The starting design is a 68-residue minibinder with three helices, modelled against an L1 transposable element RRM domain-containing protein from Metatheria.

Target sequence: MKENLQRNSDQKEKDDQKAKDEIQSLRTRVKQLESSDLTRQQDIIKQNKKNEKIEENVKHLIHKTEDLGNRSRRDNLRIIGLPEDHDKRKSLDIILEEIIQENCPEILEQEGKVEIERIHRSPPVFNPQLTTPRNVIAKFKNNQIKEQVLQAAKKKPFRYHGNMVRITQDLSASTLKDQKAWNMIFRKARELGLQPRIKYPSKLTIFLQGKVWSFKTTEEFQAFINKRPDLNRKFEVQPQNSRESSKGN

Starting binder: MLNLSDEEMKLYYKFAYEIAYKSTGGKYPKPKDMTLEDFENSDFNFLDLTEEEFEEVEKLMKEKKAKQ

All structures and binding effects described here are computed predictions rather than measurements.

The loop between the binder's second and third helices lies along a target helix, setting Leu47 against the target's Gln179, Phe186 and Ile198. Acidic binder residues pair with the target's Arg166 and Arg187, while the binder's first helix rests on the target's Met184. Below, every residue numbered above 68 belongs to the target. Each round is compared with the baseline, the best design so far.

Does Y12R make a stronger binder, a weaker binder, or no difference?

Prediction: A weaker binder. Tyr12, in the first helix, lies against the target's Met184 and Arg187. Arginine gains a salt bridge to Glu191 but leaves Met184 and brings a positive charge close to Arg187, whose salt bridge with binder Glu8 disappears. Repulsion and lost packing probably outweigh the gain.

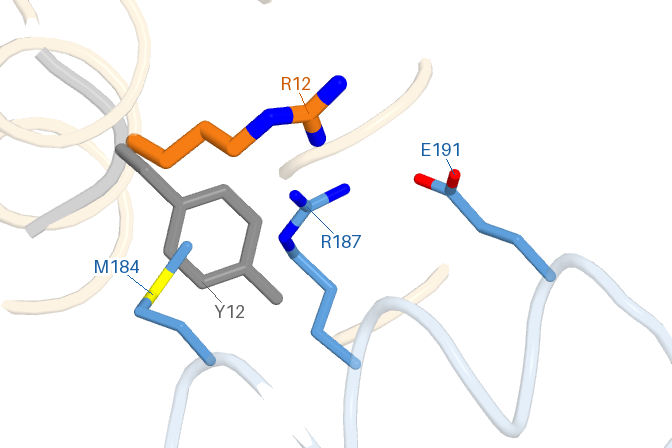
Y12R beside Met184, Arg187 and Glu191, with the old side chain gray, the new one orange and target residues blue. Throughout, dashed lines are the polar contacts of just the one model drawn; the text follows the consensus of the predictions, so the two can differ.

Should the N3H+T24Y variant bind worse than the baseline?

Prediction: No, about the same. In the binder's N-terminal loop, histidine trades Asn3's hydrogen bond to Glu236 for contact with Gln238. Tyr24, just past the first helix, adds contact with Val165 and a hydrogen bond to Arg166, while binder Ser23 loses its own. These exchanges may cancel, and neither change is kept.

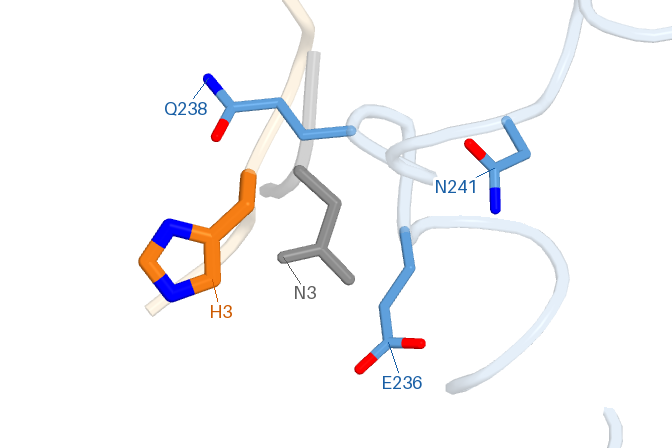
N3H with the target's Glu236, Gln238 and Asn241.

Could E53K boost the binder's affinity for the target?

Prediction: No, it likely reduces binding sharply. Glu53, in the third helix, forms a salt bridge with the target's Arg166, whereas lysine finds no lasting partner. Binder Ser23 and Asp48 also lose their hydrogen bonds to Arg166, suggesting that reversing the charge unsettles a whole network.

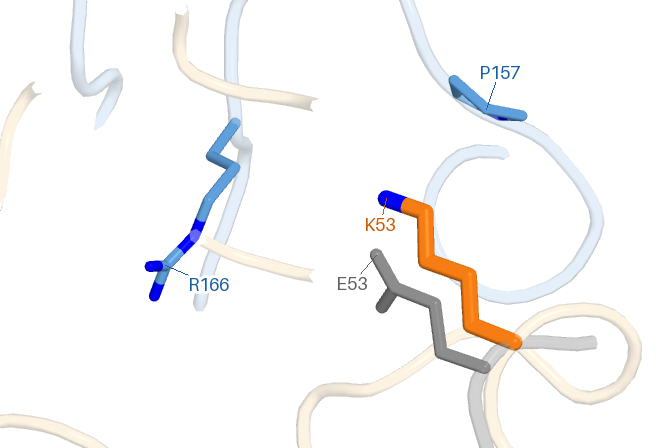
E53K with the target's Pro157 and Arg166.

Is binding worse or better with F54I?

Prediction: Neither; it is unchanged. Phe54, in the third helix, touches the target's Phe186 and Arg190, and the smaller isoleucine reaches only Arg190. Binder Phe46 picks up contact with Phe186, which may compensate.

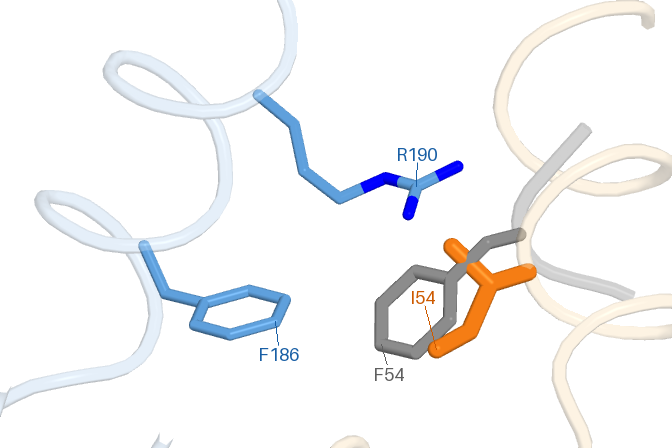
F54I with the target's Phe186 and Arg190.

Where does L2R belong: stronger binder, weaker binder, or no change?

Prediction: No change. Leu2, near the binder's N-terminus, rests on the target's Phe235, while arginine only grazes Glu236. That hydrophobic contact seems dispensable here.

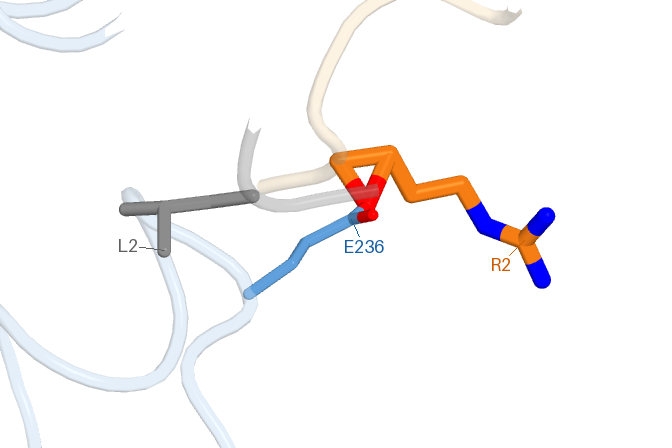
L2R near the target's Glu236, with the old binder laid onto the new pose.

Would the Y12F variant bind less well than the baseline?

Prediction: No, about equally well. Phenylalanine keeps tyrosine's contacts with the target's Met184 and Arg187, so the hydroxyl group appears to contribute little.

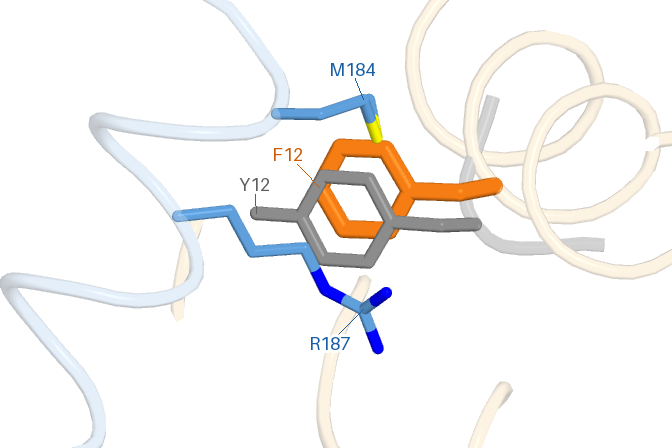
Y12F with the target's Met184 and Arg187.

Could T24W strengthen binding?

Prediction: No, binding likely stays level. Tryptophan retains this loop position's contact with the target's Arg166 and also reaches Ile80, but binder Tyr12 loses touch with Met184. The extra bulk brings no evident net benefit, and the starting design remains the baseline.

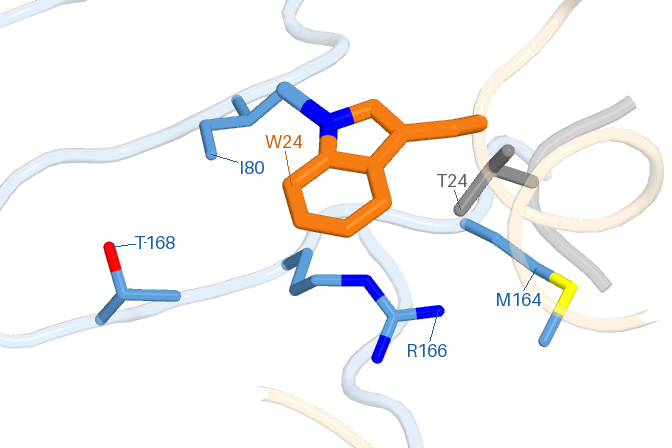
T24W with the target's Ile80, Met164, Arg166 and Thr168.

Does binding get worse or better with F46P?

Prediction: Far better. Phe46, in the loop before the third helix, touches the target's Asn183, Met184 and Arg187, and proline keeps only Asn183. Elsewhere, binder Asn45 gains a hydrogen bond to Asn183, Tyr28 meets Ile80 and Leu4 meets Val237, although other contacts lapse. The contacts alone do not explain so large a gain. Proline restricts the backbone and may hold the loop in a shape that suits the target. F46P joins the baseline.

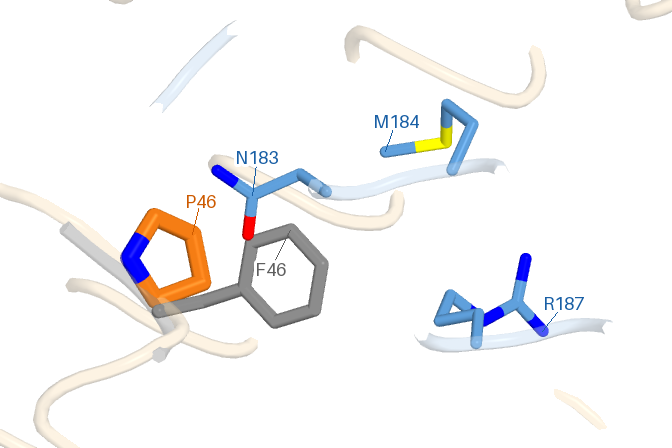
F46P with the target's Asn183, Met184 and Arg187.

Is the F44Q variant a stronger binder, a weaker one, or no different?

Prediction: A weaker one. Both residues hydrogen-bond to the target's Lys180 through the backbone, so direct contacts offer no explanation. The aromatic ring may support the binder's own loop in a way that polar glutamine cannot.

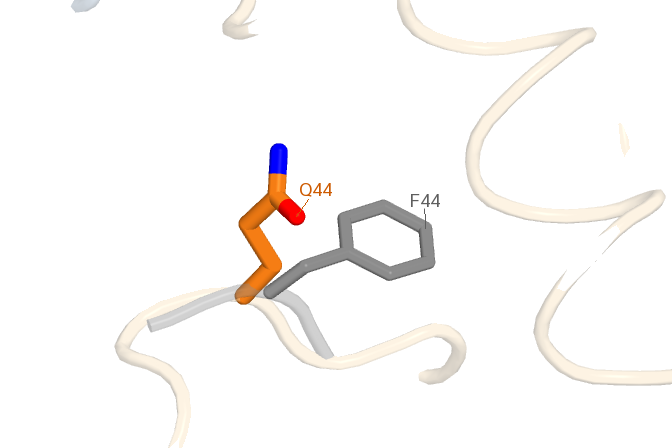
F44Q, with no target residue close enough to be drawn.

Should D48Y leave binding worse than the baseline's?

Prediction: No, about the same. Tyrosine preserves this loop residue's backbone hydrogen bond to the target's Arg166 and its contact with Thr168. The backbone probably matters more here than the charge.

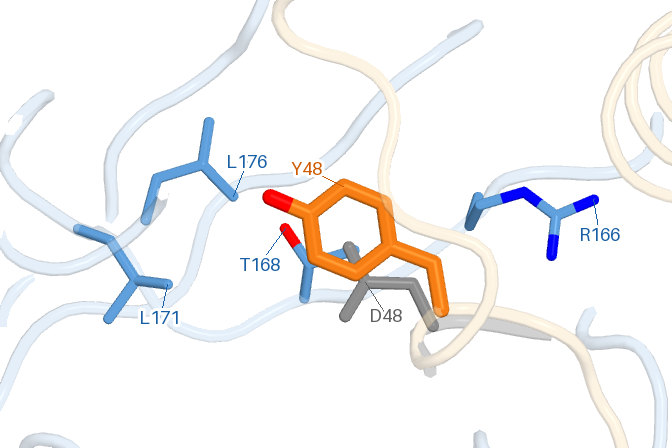
D48Y with the target's Arg166, Thr168, Leu171 and Leu176.

Could L4F raise affinity for the target?

Prediction: Yes, it likely does. Leu4, in the N-terminal loop, touches the target's Met184 and Val237. Phenylalanine lies against Met184 and Ile185, and binder Leu2 gains contact with Phe221. The larger ring plausibly covers this hydrophobic patch more fully. L4F is carried forward.

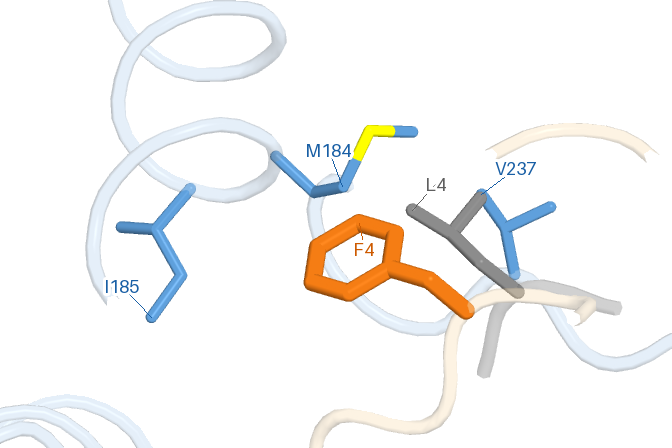
L4F with the target's Met184, Ile185 and Val237.

Is binding worse or better with Y12T+K27G?

Prediction: Better. Threonine keeps Tyr12's contacts with the target's Met184 and Arg187. In the loop after the first helix, Lys27 leans on Gly81 and Pro133, whereas glycine only skims that surface. Binder Thr24 now meets Ile80 and Val165, and Ser23 regains its hydrogen bond to Arg166, though Glu8 and Asn45 lose contacts. Glycine may let the loop settle closer, but neither change can be credited alone. Both enter the baseline.

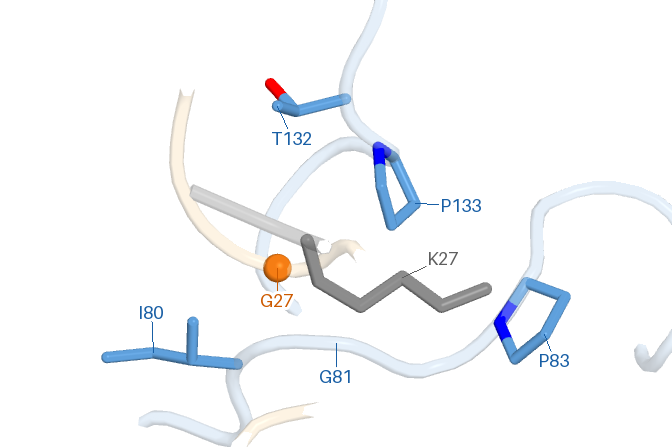
K27G with the target's Ile80, Gly81, Pro83, Thr132 and Pro133.

Which describes D43F: stronger binding, weaker binding, or no change?

Prediction: No change. Aspartate and phenylalanine alike only brush the target's Leu176 from the loop after the second helix, so the ring apparently finds little to cover.

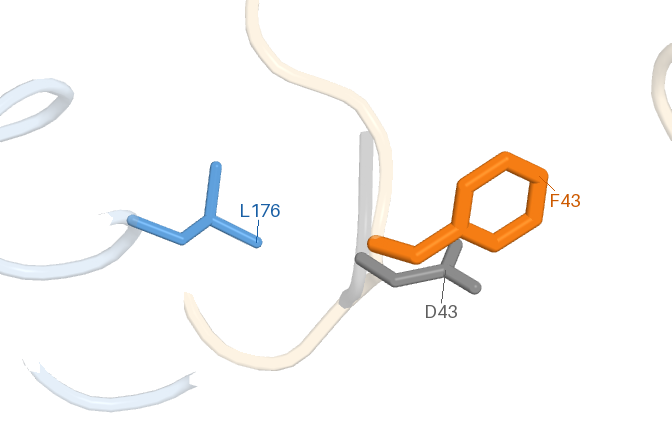
D43F with the target's Leu176.

Would L36F+L47N bind worse than the baseline?

Prediction: Yes, worse. Position 36, in the second helix, makes no lasting target contact with either side chain. Asn47 keeps Ile198 and forms hydrogen bonds to Asn183 and the backbone of Gln179, but gives up leucine's packing against Gln179 and Phe186. Lost hydrophobic contact is a plausible cause, though the two changes are not separated.

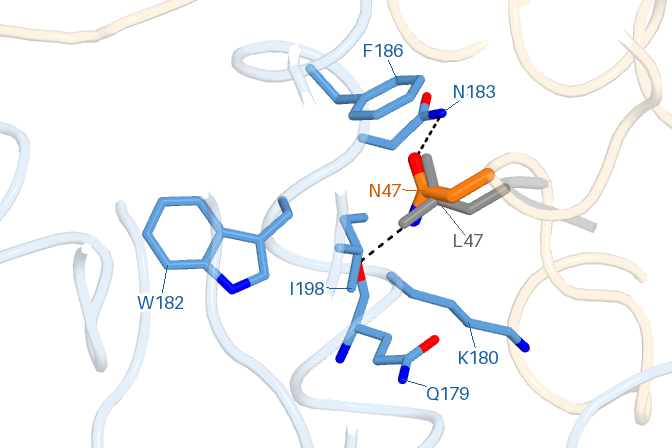
L47N with the target's Gln179, Asn183, Phe186 and Ile198.

Could S23N+E55Y tighten binding?

Prediction: No, it likely stays level. At the end of the first helix, asparagine exchanges Ser23's hydrogen bond to the target's Arg166 for contact with Met164. Position 55, in the third helix, scarcely reaches Arg190 before or after.

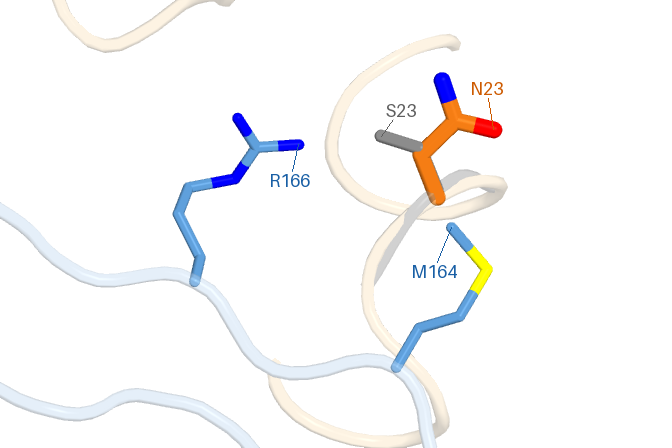
S23N with the target's Met164 and Arg166.

Does L2G+E55Q make binding worse or better?

Prediction: Neither. Leu2 by now nestles among the target's Ile185, Phe221, Gln222, Ile225 and Phe235, and glycine gives all of that up. Gln55, like glutamate, stays at the fringe of Arg190. Binder Phe4 gains contact with Lys188, but the contacts do not readily explain why the loss is tolerated.

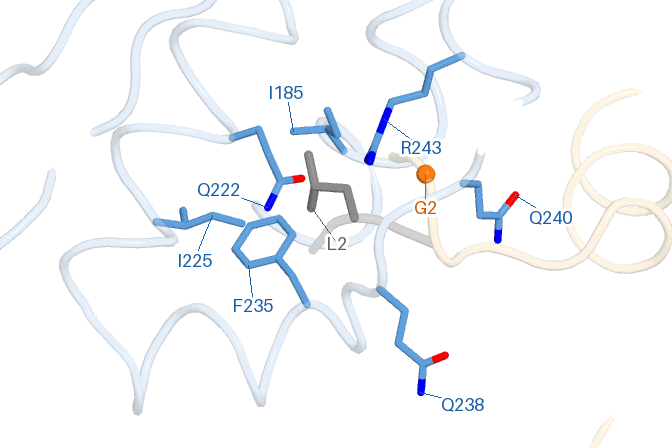
L2G with the target's Ile185, Gln222, Ile225 and Phe235.

Does L47D count as stronger, weaker, or no change?

Prediction: Weaker. Aspartate retains contact with the target's Ile198 but loses Gln179 and Phe186, and binder residues 23 to 25 lose contacts too. Burying a charge against hydrophobic side chains is costly. Together with the asparagine variant, this suggests that the site prefers a nonpolar residue.

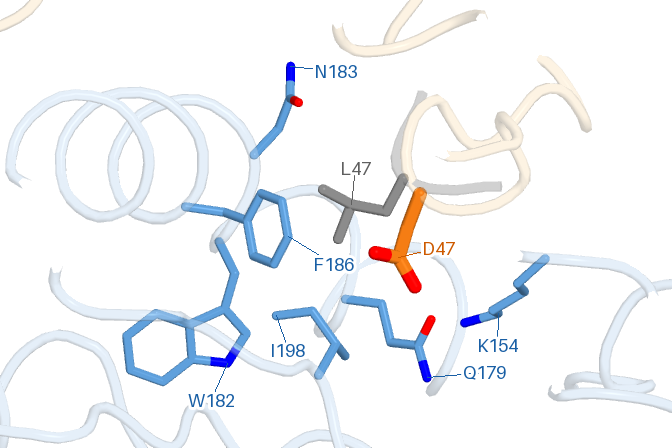
L47D with the target's Gln179, Trp182, Phe186 and Ile198.

Should the D43I variant bind worse than the baseline?

Prediction: No, about the same. Isoleucine, like aspartate and phenylalanine, makes only glancing contact with the target's Leu176, and the change is not kept.

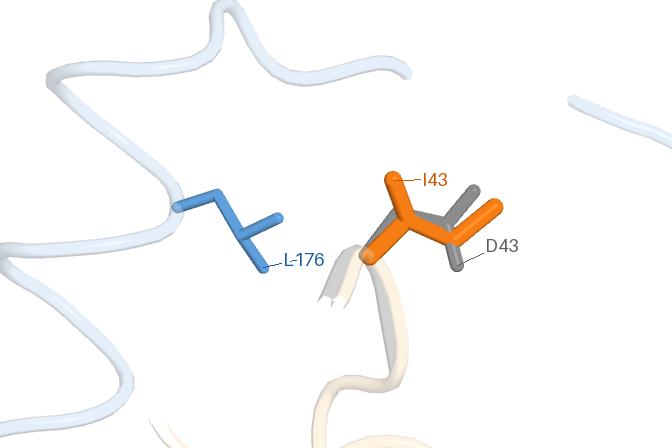
D43I with the target's Leu176.

The best design overall carries L4F+Y12T+K27G+F46P. It is predicted to bind far better than the start, and its interface is modelled with confidence.

Final binder: MLNFSDEEMKLTYKFAYEIAYKSTGGGYPKPKDMTLEDFENSDFNPLDLTEEEFEEVEKLMKEKKAKQ

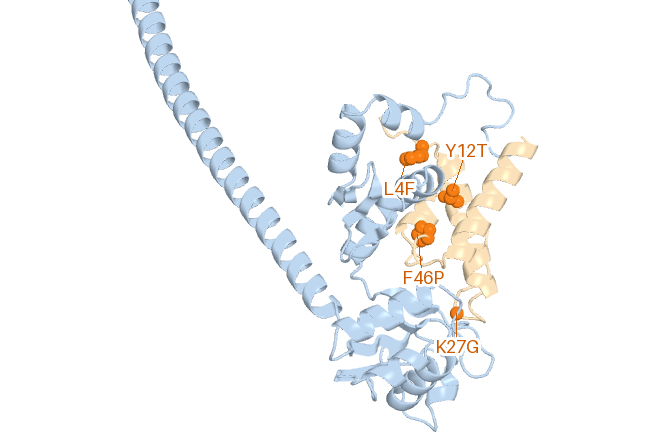
The final complex, with the target pale blue, the binder pale orange and side chains that differ from the start as orange spheres.

The predictions favor a binder built around a well-shaped central loop, with proline at 46, phenylalanine at 44, and a nonpolar leucine at 47 against the target's Phe186 and Ile198. Backbone hydrogen bonds tie this region to the target's Lys180 and Arg166, and an acidic residue at binder position 53 pairs with Arg166. They also favor an aromatic ring at position 4, over the target's Met184 and Ile185, and threonine at 12 together with glycine at 27.

Binder positions 2, 3, 23, 24, 43, 48, 54 and 55 tolerate the substitutions tried, without predicted gain. The changes to avoid are positive charges at 12 or 53, beside the target's arginines, and polar replacements for the hydrophobic side chains at 44 and 47.